The target is protein E6 from Dyoiotapapillomavirus 2.

Target sequence: MAWRYEKLPCIFCKCPLNKVDAHYFHEGDYRCVKRENQWHAVCRPCILAVCKLERDLWEDLLRYSGDDVERISGRRLEDINVRCKICGGGVTDSEKQYNKLTKKPFYFYRRRWRTRCYDCKRAGNAGQ

Starting binder sequence: QLSNQTVKKILSALEFFLNGEDFEEVEEDEDAGGFSKEELAEMEKISKERLKAFIKKIKEKLKQ

Predicted structure:
């Protein structure tokens, strides 16, 4: 499964993916991109850089509560795929509920709901 | 503050998205997030405008 992404070049930095990169690319449900008749993936450092770029570009546009997400989507949070805004990984059902109950914000950009996962709770917050 | 290599990587990603490319698993979803087609189109327009503006800023910094 993840092994099929090993050694593919990263579309952004061109470095071949190592085993850790392949793991995160697979777990994030990312898809390969074909360029110059060659398949490319995205290494973990570039995934993290893209997440940072997305926050810089779009995080300040609109903020939603977990209740807003359910109201707008017409679905329960447990049925909505949410991506971590920091690491790009999937946010678990318990993490989605925790963020809803504790009034942490959700964001919508690039056609996906986003919030902070538990492991990234402390990341990127200066003095907070 | 950012290295020249990091800035070039950022620019590569910005141009990738501006060209309509993506590496996320995407189904063509006309009601993504529960927003209407019209709302999504407006969000995408604003997103593209921000991408272009950010690219311009990055390119200007590279000239300095």
């Amino acid at each position: 499964m993840a092994w099929r992404y090993e050694k593919l070049p990263c579309i952004f930095c061109k470095c071949p993916l190592n085993k850790v990169d392949a793991h995160y690319f697979h777990e994030g449900d990312y898809r390969c991109v074909k360029r110059e008749n060659q398949w490319h993936a995205v290494c973990r450092p570039c995934i993290l850089a893209v997440c940072k770029l997305e926050r810089d570009l779009w995080e300040d546009l609109l903020r939603y509560s977990g209740d807003d997400v359910e109201r707008i989507s017409g679905r329960r949070l447990e049925d909505i795929n949410v991506r971590c805004k920091i690491c790009g990984g999937g946010v678990t059902d318990s993490e989605k509920q925790y963020n809803k109950l504790t009034k942490k914000p959700f964001y919508f950009y690039r056609r996906r709901w986003r919030t902070r996962c538990y492991d990234c709770k402390r990341a990127g917050n200066a003095g907070q | 503050q950012l290295s020249n290599q990091t800035v070039k990587k950022i620019l590569s990603a910005l141009e990738f998205f501006l060209n309509g490319e993506d590496f996320e698993e995407v189904e063509e979803d006309e009601d993504a997030g529960g927003f209407s087609k019209e709302e999504l189109a407006e969000m995408e327009k604003i997103s593209k405008e921000r991408l272009k503006a950010f690219i311009k800023k990055i390119k200007e910094k590279l000239k300095q």

All structures and binding outcomes here are computed predictions, and none has been measured experimentally.

Q: What does E21R/G34Q do to the starting binder?

A: It is predicted to weaken binding severely, and the mutant is discarded. In the parent sequence, loop residue Glu21 forms a salt bridge with target Arg35, while Gly34 grazes target Ile72 and Ser73. Arginine would put like charges together, and glutamine may crowd the loop, but the mutant cannot be placed reliably enough to check either idea.

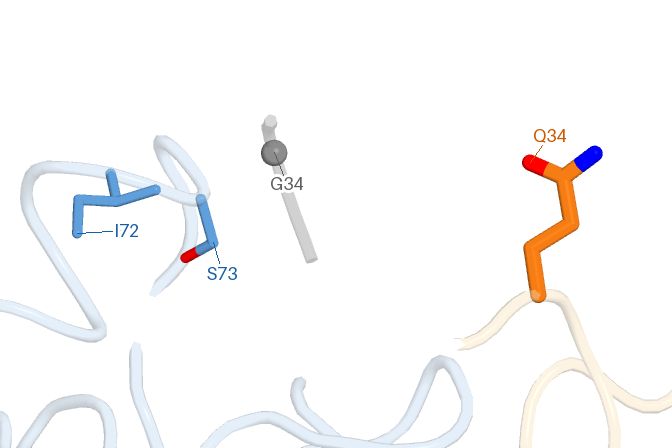
G34Q overlaid on the parent's pose near target Ile72 and Ser73, with the old side chain in gray, the new in orange and target residues in blue. The close-ups each come from a single predicted structure, whose polar contacts are dashed; the text goes by what most predictions agree on, which may be fewer bonds.

Q: How does the binder respond to G34I/F35Y?

A: Predicted binding diminishes drastically, so the parent sequence stays. The binder's loop residue Phe35 normally nestles among target Tyr64, Ile72, Phe108 and Trp113. An added hydroxyl may suit that greasy pocket poorly, or isoleucine may deny the loop a shape that glycine allows. No dependable pose emerges to tell these apart.

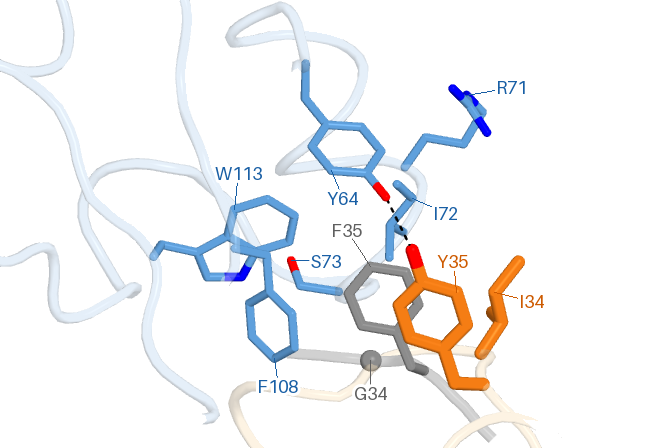
G34I and F35Y with target Tyr64, Ile72, Ser73, Phe108 and Trp113.

Q: What about F16V/M43F, in the first and third helices?

A: This pair is predicted to impair binding and is dropped. The binder's Phe16 covers target Ile11, Phe12 and Val33, whereas valine only brushes target Arg35. Phe43 keeps methionine's contact with target Phe108 and adds Leu62, but that probably cannot repay the loss of a well-buried ring.

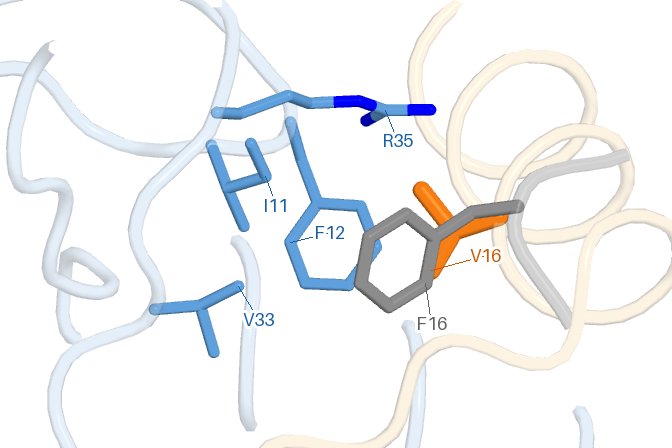
F16V with target Ile11, Phe12, Val33 and Arg35.

Q: What happens with the aromatic substitutions A13W/R50Y?

A: They are predicted to be damaging, and neither is kept. In the first helix, Trp13 extends alanine's contact with target Phe12 to Ala49 and Leu53. In the third, Arg50 had a salt bridge with target Asp60 and a hydrogen bond to the Leu57 backbone, and lay against Leu57 and Leu61. Tyrosine retains only Leu61, so the lost polar pairing is a plausible cost.

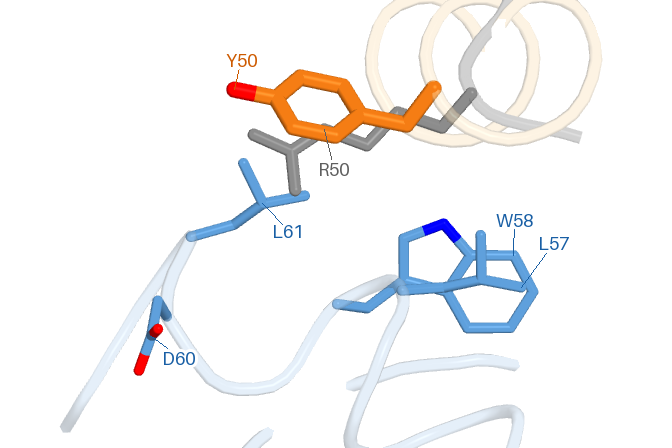
R50Y with target Leu57, Trp58, Asp60 and Leu61.

Q: How does E25G/L40V fare?

A: It is predicted to be tolerated, with essentially no change, and the parent sequence is retained. Glycine removes a loop charge that sat near target Asp29, but a backbone hydrogen bond to target Arg112 also goes. In the third helix, Val40 gives up leucine's contact with target Phe108. Either the effects cancel or these contacts matter little.

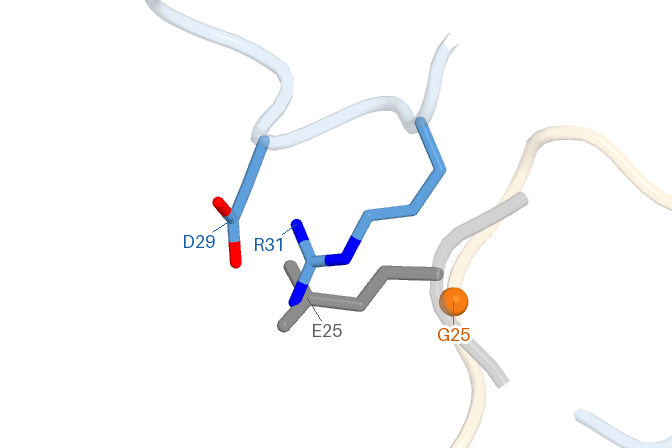
E25G with target Asp29 and Arg31.

Q: What is the effect of F35M/L51G?

A: Binding is predicted to weaken sharply, and the mutant is set aside. Its position on the target is uncertain, leaving only chemistry to reason from. Methionine lacks the flat ring that Phe35 presents to the target's aromatic pocket. Leu51 only skims target Leu57, but glycine there could destabilize the binder's third helix.

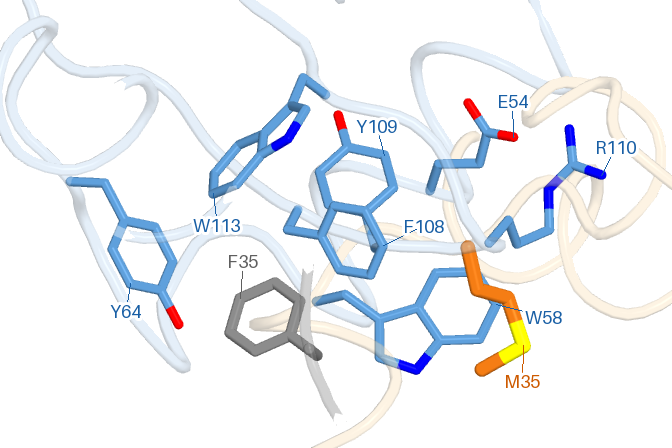
F35M overlaid on the parent's pose, with target Tyr64, Phe108, Tyr109 and Trp113.

Q: What does L40N/L51I do in the third helix?

A: It is predicted to improve binding, and this mutant becomes the parent sequence. Ile51 rests against target Trp58, where leucine had only a glancing contact with target Leu57. Asn40 sits loosely by target Phe108 and Arg111, giving up leucine's firmer contact with the ring. The new hydrophobic contact is an appealing explanation, though the substitutions are not tested separately.

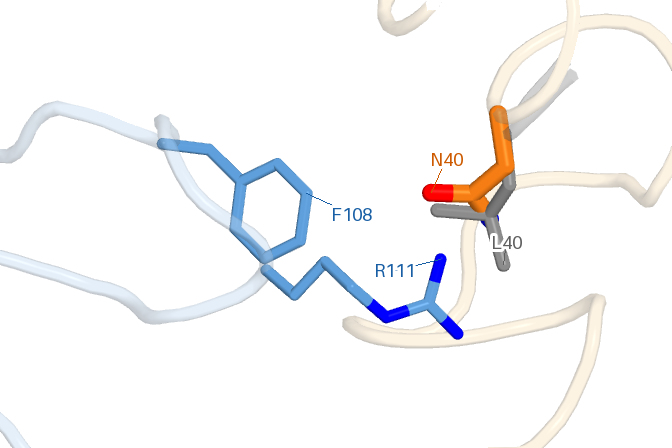
L40N with target Phe108 and Arg111.

Q: How do the conservative substitutions F17L/E30D turn out?

A: Together they are predicted to diminish binding and are not adopted. In the binder's first helix, Phe17 lies against target Val50 and Arg110, and leucine holds on to Arg110 alone. Position 30, in the second helix, hardly meets target Arg111 with either acid, which makes the missing ring the likelier cause.

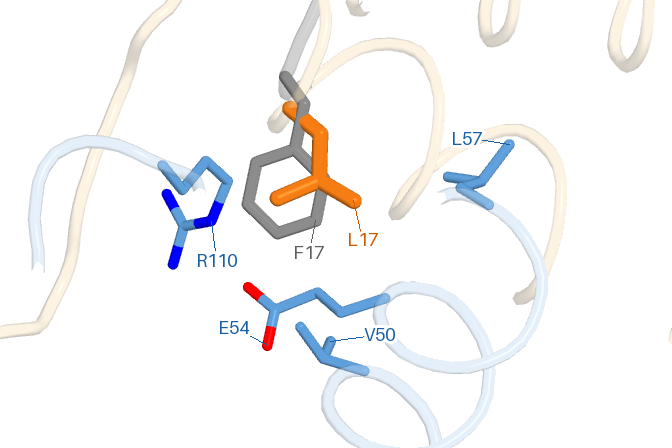
F17L with target Val50, Glu54, Leu57 and Arg110.

Q: And D31A/A32K, side by side in the second helix?

A: This mutant is predicted to strengthen binding and takes over as the parent sequence. Asp31 had no lasting target contact, but Ala31 tucks against target Arg111, which the binder's Ala32 used to touch. Lys32 just grazes target Phe108. The binder's Glu30 also gains a hydrogen bond to target Asn81, while its Glu24 loses both a salt bridge to target Arg110 and an unfavorable approach to Glu54. The helix may be settling into a better position.

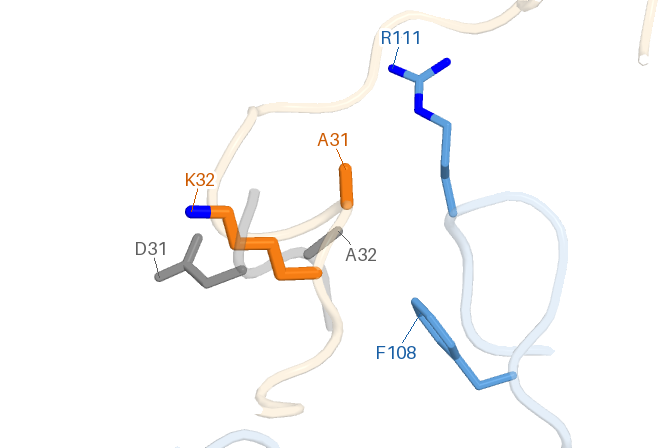
D31A and A32K with target Phe108 and Arg111.

Q: What comes of K9D/I10L in the first helix?

A: It is predicted to impair binding, so the parent sequence stands. Position 9 trades target Cys46 for Cys13, and position 10 trades target Leu53 for Ala49. Meanwhile, the binder's Phe17 loses contact with target Leu53, Glu54 and Leu57. A small shift of the helix may be unseating that ring.

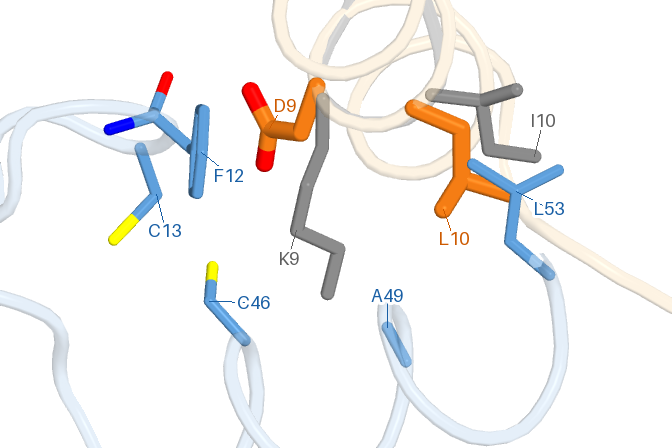
K9D and I10L with target Cys13, Cys46, Ala49 and Leu53.

Q: How does the binder take F17I/F35Y?

A: The pair is predicted to be highly damaging and is rejected. The parent's Phe17 spans target Val50, Leu53, Glu54, Leu57, Trp58 and Arg110, but isoleucine reaches only Arg110. Tyr35 hydrogen-bonds to target Tyr64 and keeps Ile72 and Phe108, yet loses Trp113, as does the backbone of the binder's Gly33. Both aromatic anchors appear to be disturbed.

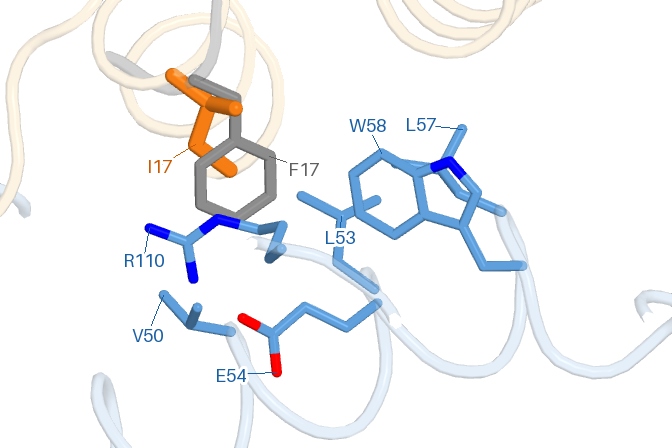
F17I with target Val50, Leu53, Glu54, Leu57, Trp58 and Arg110.

Q: What does F17V/A31M change?

A: Predicted binding falls steeply, and the parent sequence is unchanged. Met31 touches target Arg111 just as alanine does. Val17, however, keeps only target Arg110, and the binder's Phe23 slips off target Val50. Valine is probably too short to fill the space along the target's helix.

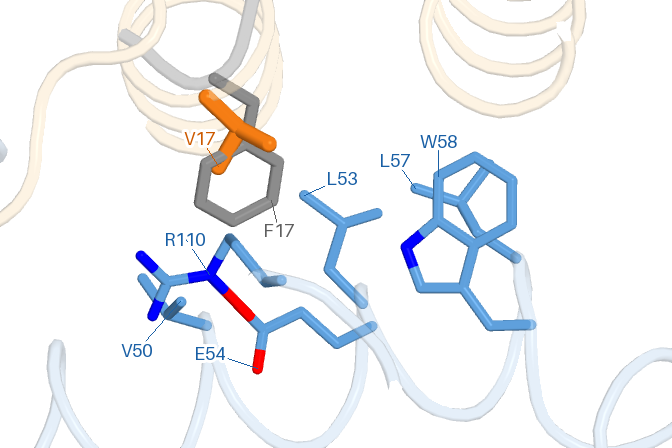
F17V with target Val50, Leu53, Glu54, Leu57, Trp58 and Arg110.

Q: What happens with K32E/F35Y?

A: Binding is predicted to weaken, and the mutant goes no further. Position 32 remains marginal to target Phe108 with either charge. Tyr35 again gains a hydrogen bond to target Tyr64 while both it and the binder's Gly33 lose target Trp113. That looks like a poor trade, although the charge reversal may contribute.

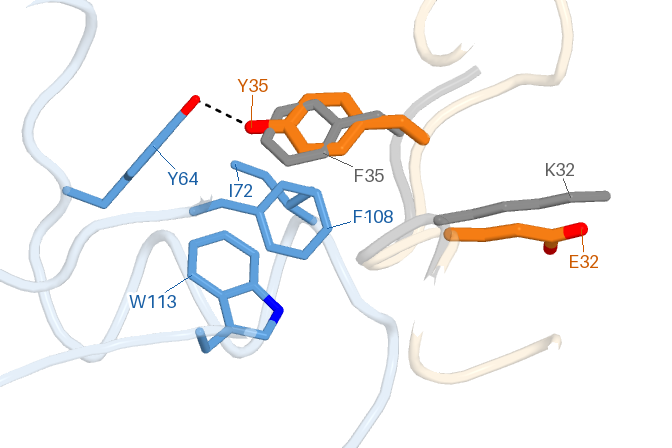
K32E and F35Y with target Tyr64, Ile72, Phe108 and Trp113.

Q: How does S12N/R50H compare with the parent sequence?

A: It is predicted to diminish binding and is not carried forward. In the first helix, Asn12 adds a hydrogen bond to the backbone of target Phe12, which serine only brushed. His50 preserves the hydrogen bond to target Leu57 and the contact with Leu61, but loses the Asp60 salt bridge and the side-chain packing against Leu57. Tyrosine lost these too, suggesting that arginine's length and charge matter.

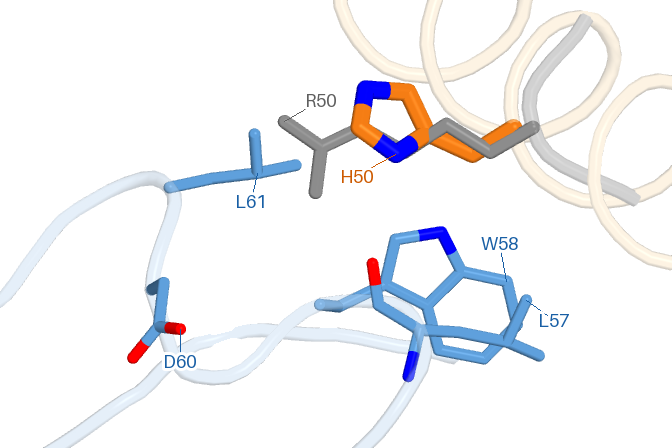
R50H with target Leu57, Trp58, Asp60 and Leu61.

Q: What is the result of E24D/S47K?

A: It is predicted to boost binding, making this the new parent sequence. In the loop, Asp24 keeps glutamate's salt bridges with target Arg83 and Arg112, and exchanges contact with target Tyr30 for a backbone hydrogen bond to Arg31. In the third helix, Lys47 still hydrogen-bonds to and leans on target Trp58, and also reaches Tyr109. The shorter acid may seat the loop better, and lysine's long chain suits aromatic surfaces, so either could be responsible.

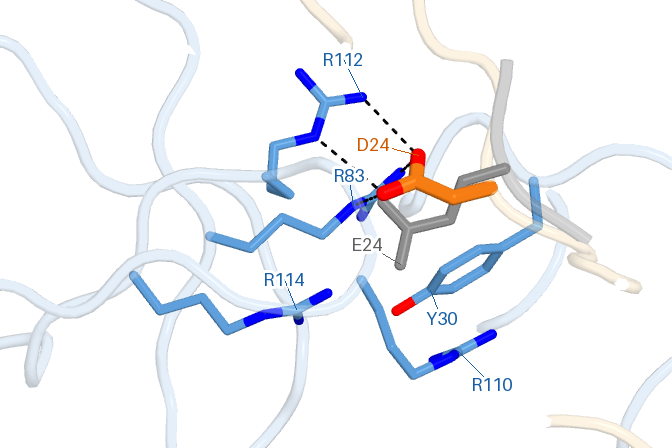
E24D with target Tyr30, Arg83, Arg110, Arg112 and Arg114.

Q: What does F17I/D24E do from here?

A: It is predicted to impair binding, and the parent sequence is kept. Glu24 adds salt bridges with target Arg110 and Arg114 but lacks the backbone hydrogen bond to Arg31. Ile17 retains only target Trp58 from phenylalanine's broad footprint. The extra charge pairs apparently do not make up for these losses.

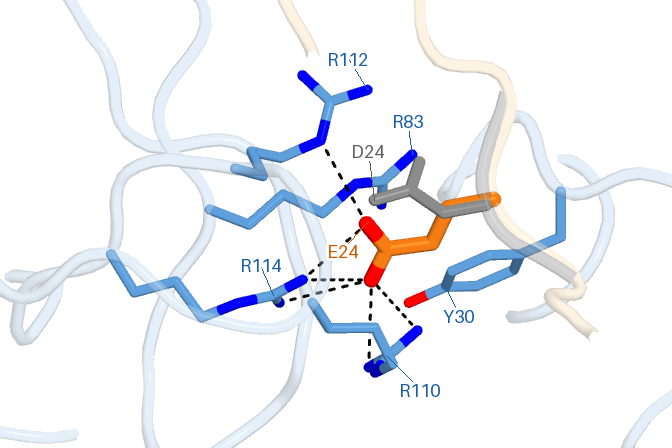
D24E with target Tyr30, Arg83, Arg110, Arg112 and Arg114.

Q: What about L14A/E21W?

A: This mutant is predicted to weaken binding greatly and is discarded. In the first helix, Leu14 lies against target Leu53 and Leu57, while alanine scarcely reaches Leu53, and the binder's Phe17 loses Leu57 too. Trp21 rests on target Val33 and Arg35 but cannot form glutamate's salt bridge. Thinner packing and the lost charge pair may both count.

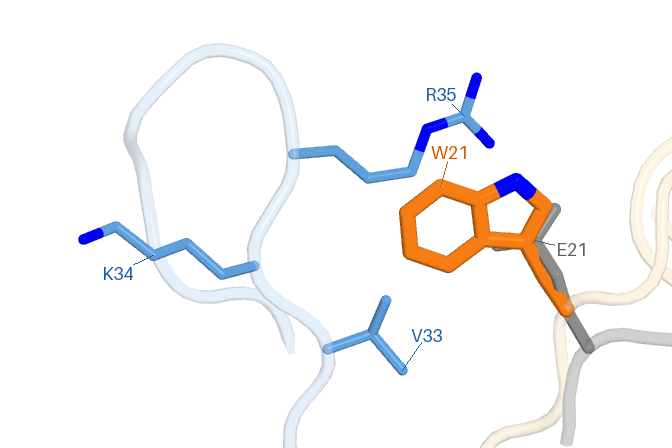
E21W with target Val33, Lys34 and Arg35.

Q: How does L14F/F35M fare?

A: It is predicted to be severely damaging and is not kept. With no trustworthy pose, contacts cannot explain the result. Phenylalanine may be too bulky for the binder's position 14 beside target Leu53 and Leu57, and methionine again takes the ring out of the target's aromatic pocket.

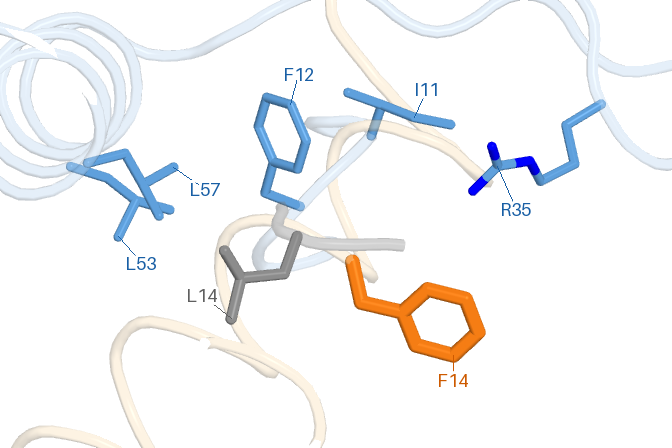
L14F overlaid on the parent's pose, with target Ile11, Phe12, Arg35, Leu53 and Leu57.

The best design overall is the E24D/S47K mutant, which also carries L40N/L51I and D31A/A32K. It is predicted to bind far better than the starting binder, and its interface is modelled with confidence.

Final binder sequence: QLSNQTVKKILSALEFFLNGEDFDEVEEDEAKGGFSKEENAEMEKIKKERIKAFIKKIKEKLKQ

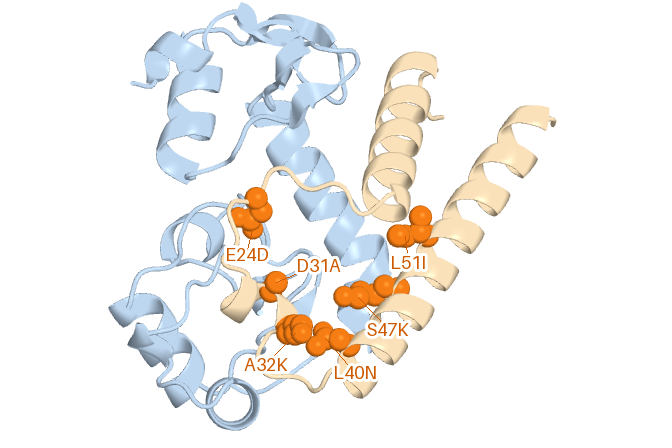
The final complex, with the target in pale blue, the binder in pale orange and side chains that differ from the start as orange spheres.

So what does this target want? Substitutions always came in pairs, so each preference is an inference, but the predictions most consistently favor phenylalanine at binder positions 17 and 35. Phe17 spans the target helix from Val50 to Trp58, and Phe35 fills the pocket of target Tyr64, Ile72, Phe108 and Trp113. The binder's Phe16 and the untested Phe23 cover the patch around target Phe12, while its Leu14 and Ile51 offer medium-sized hydrophobic side chains to target Leu53, Leu57 and Trp58.

Around these, the predictions favor matched charges: binder Glu21 for target Arg35, Asp24 for target Arg83 and Arg112, and Arg50 for target Asp60. They also favor a long lysine at binder position 47, against target Trp58 and Tyr109, and alanine at 31, beside target Arg111. Position 40 does not appear to need a large hydrophobic residue.

The predictions argue against aliphatic residues at binder position 17, tyrosine or methionine at 35, and giving up the charge at 21 or 50. Replacing Gly34 or resizing Leu14 also looks risky. A new hydrogen bond or salt bridge never rescued a mutant that disturbed one of the aromatic anchors.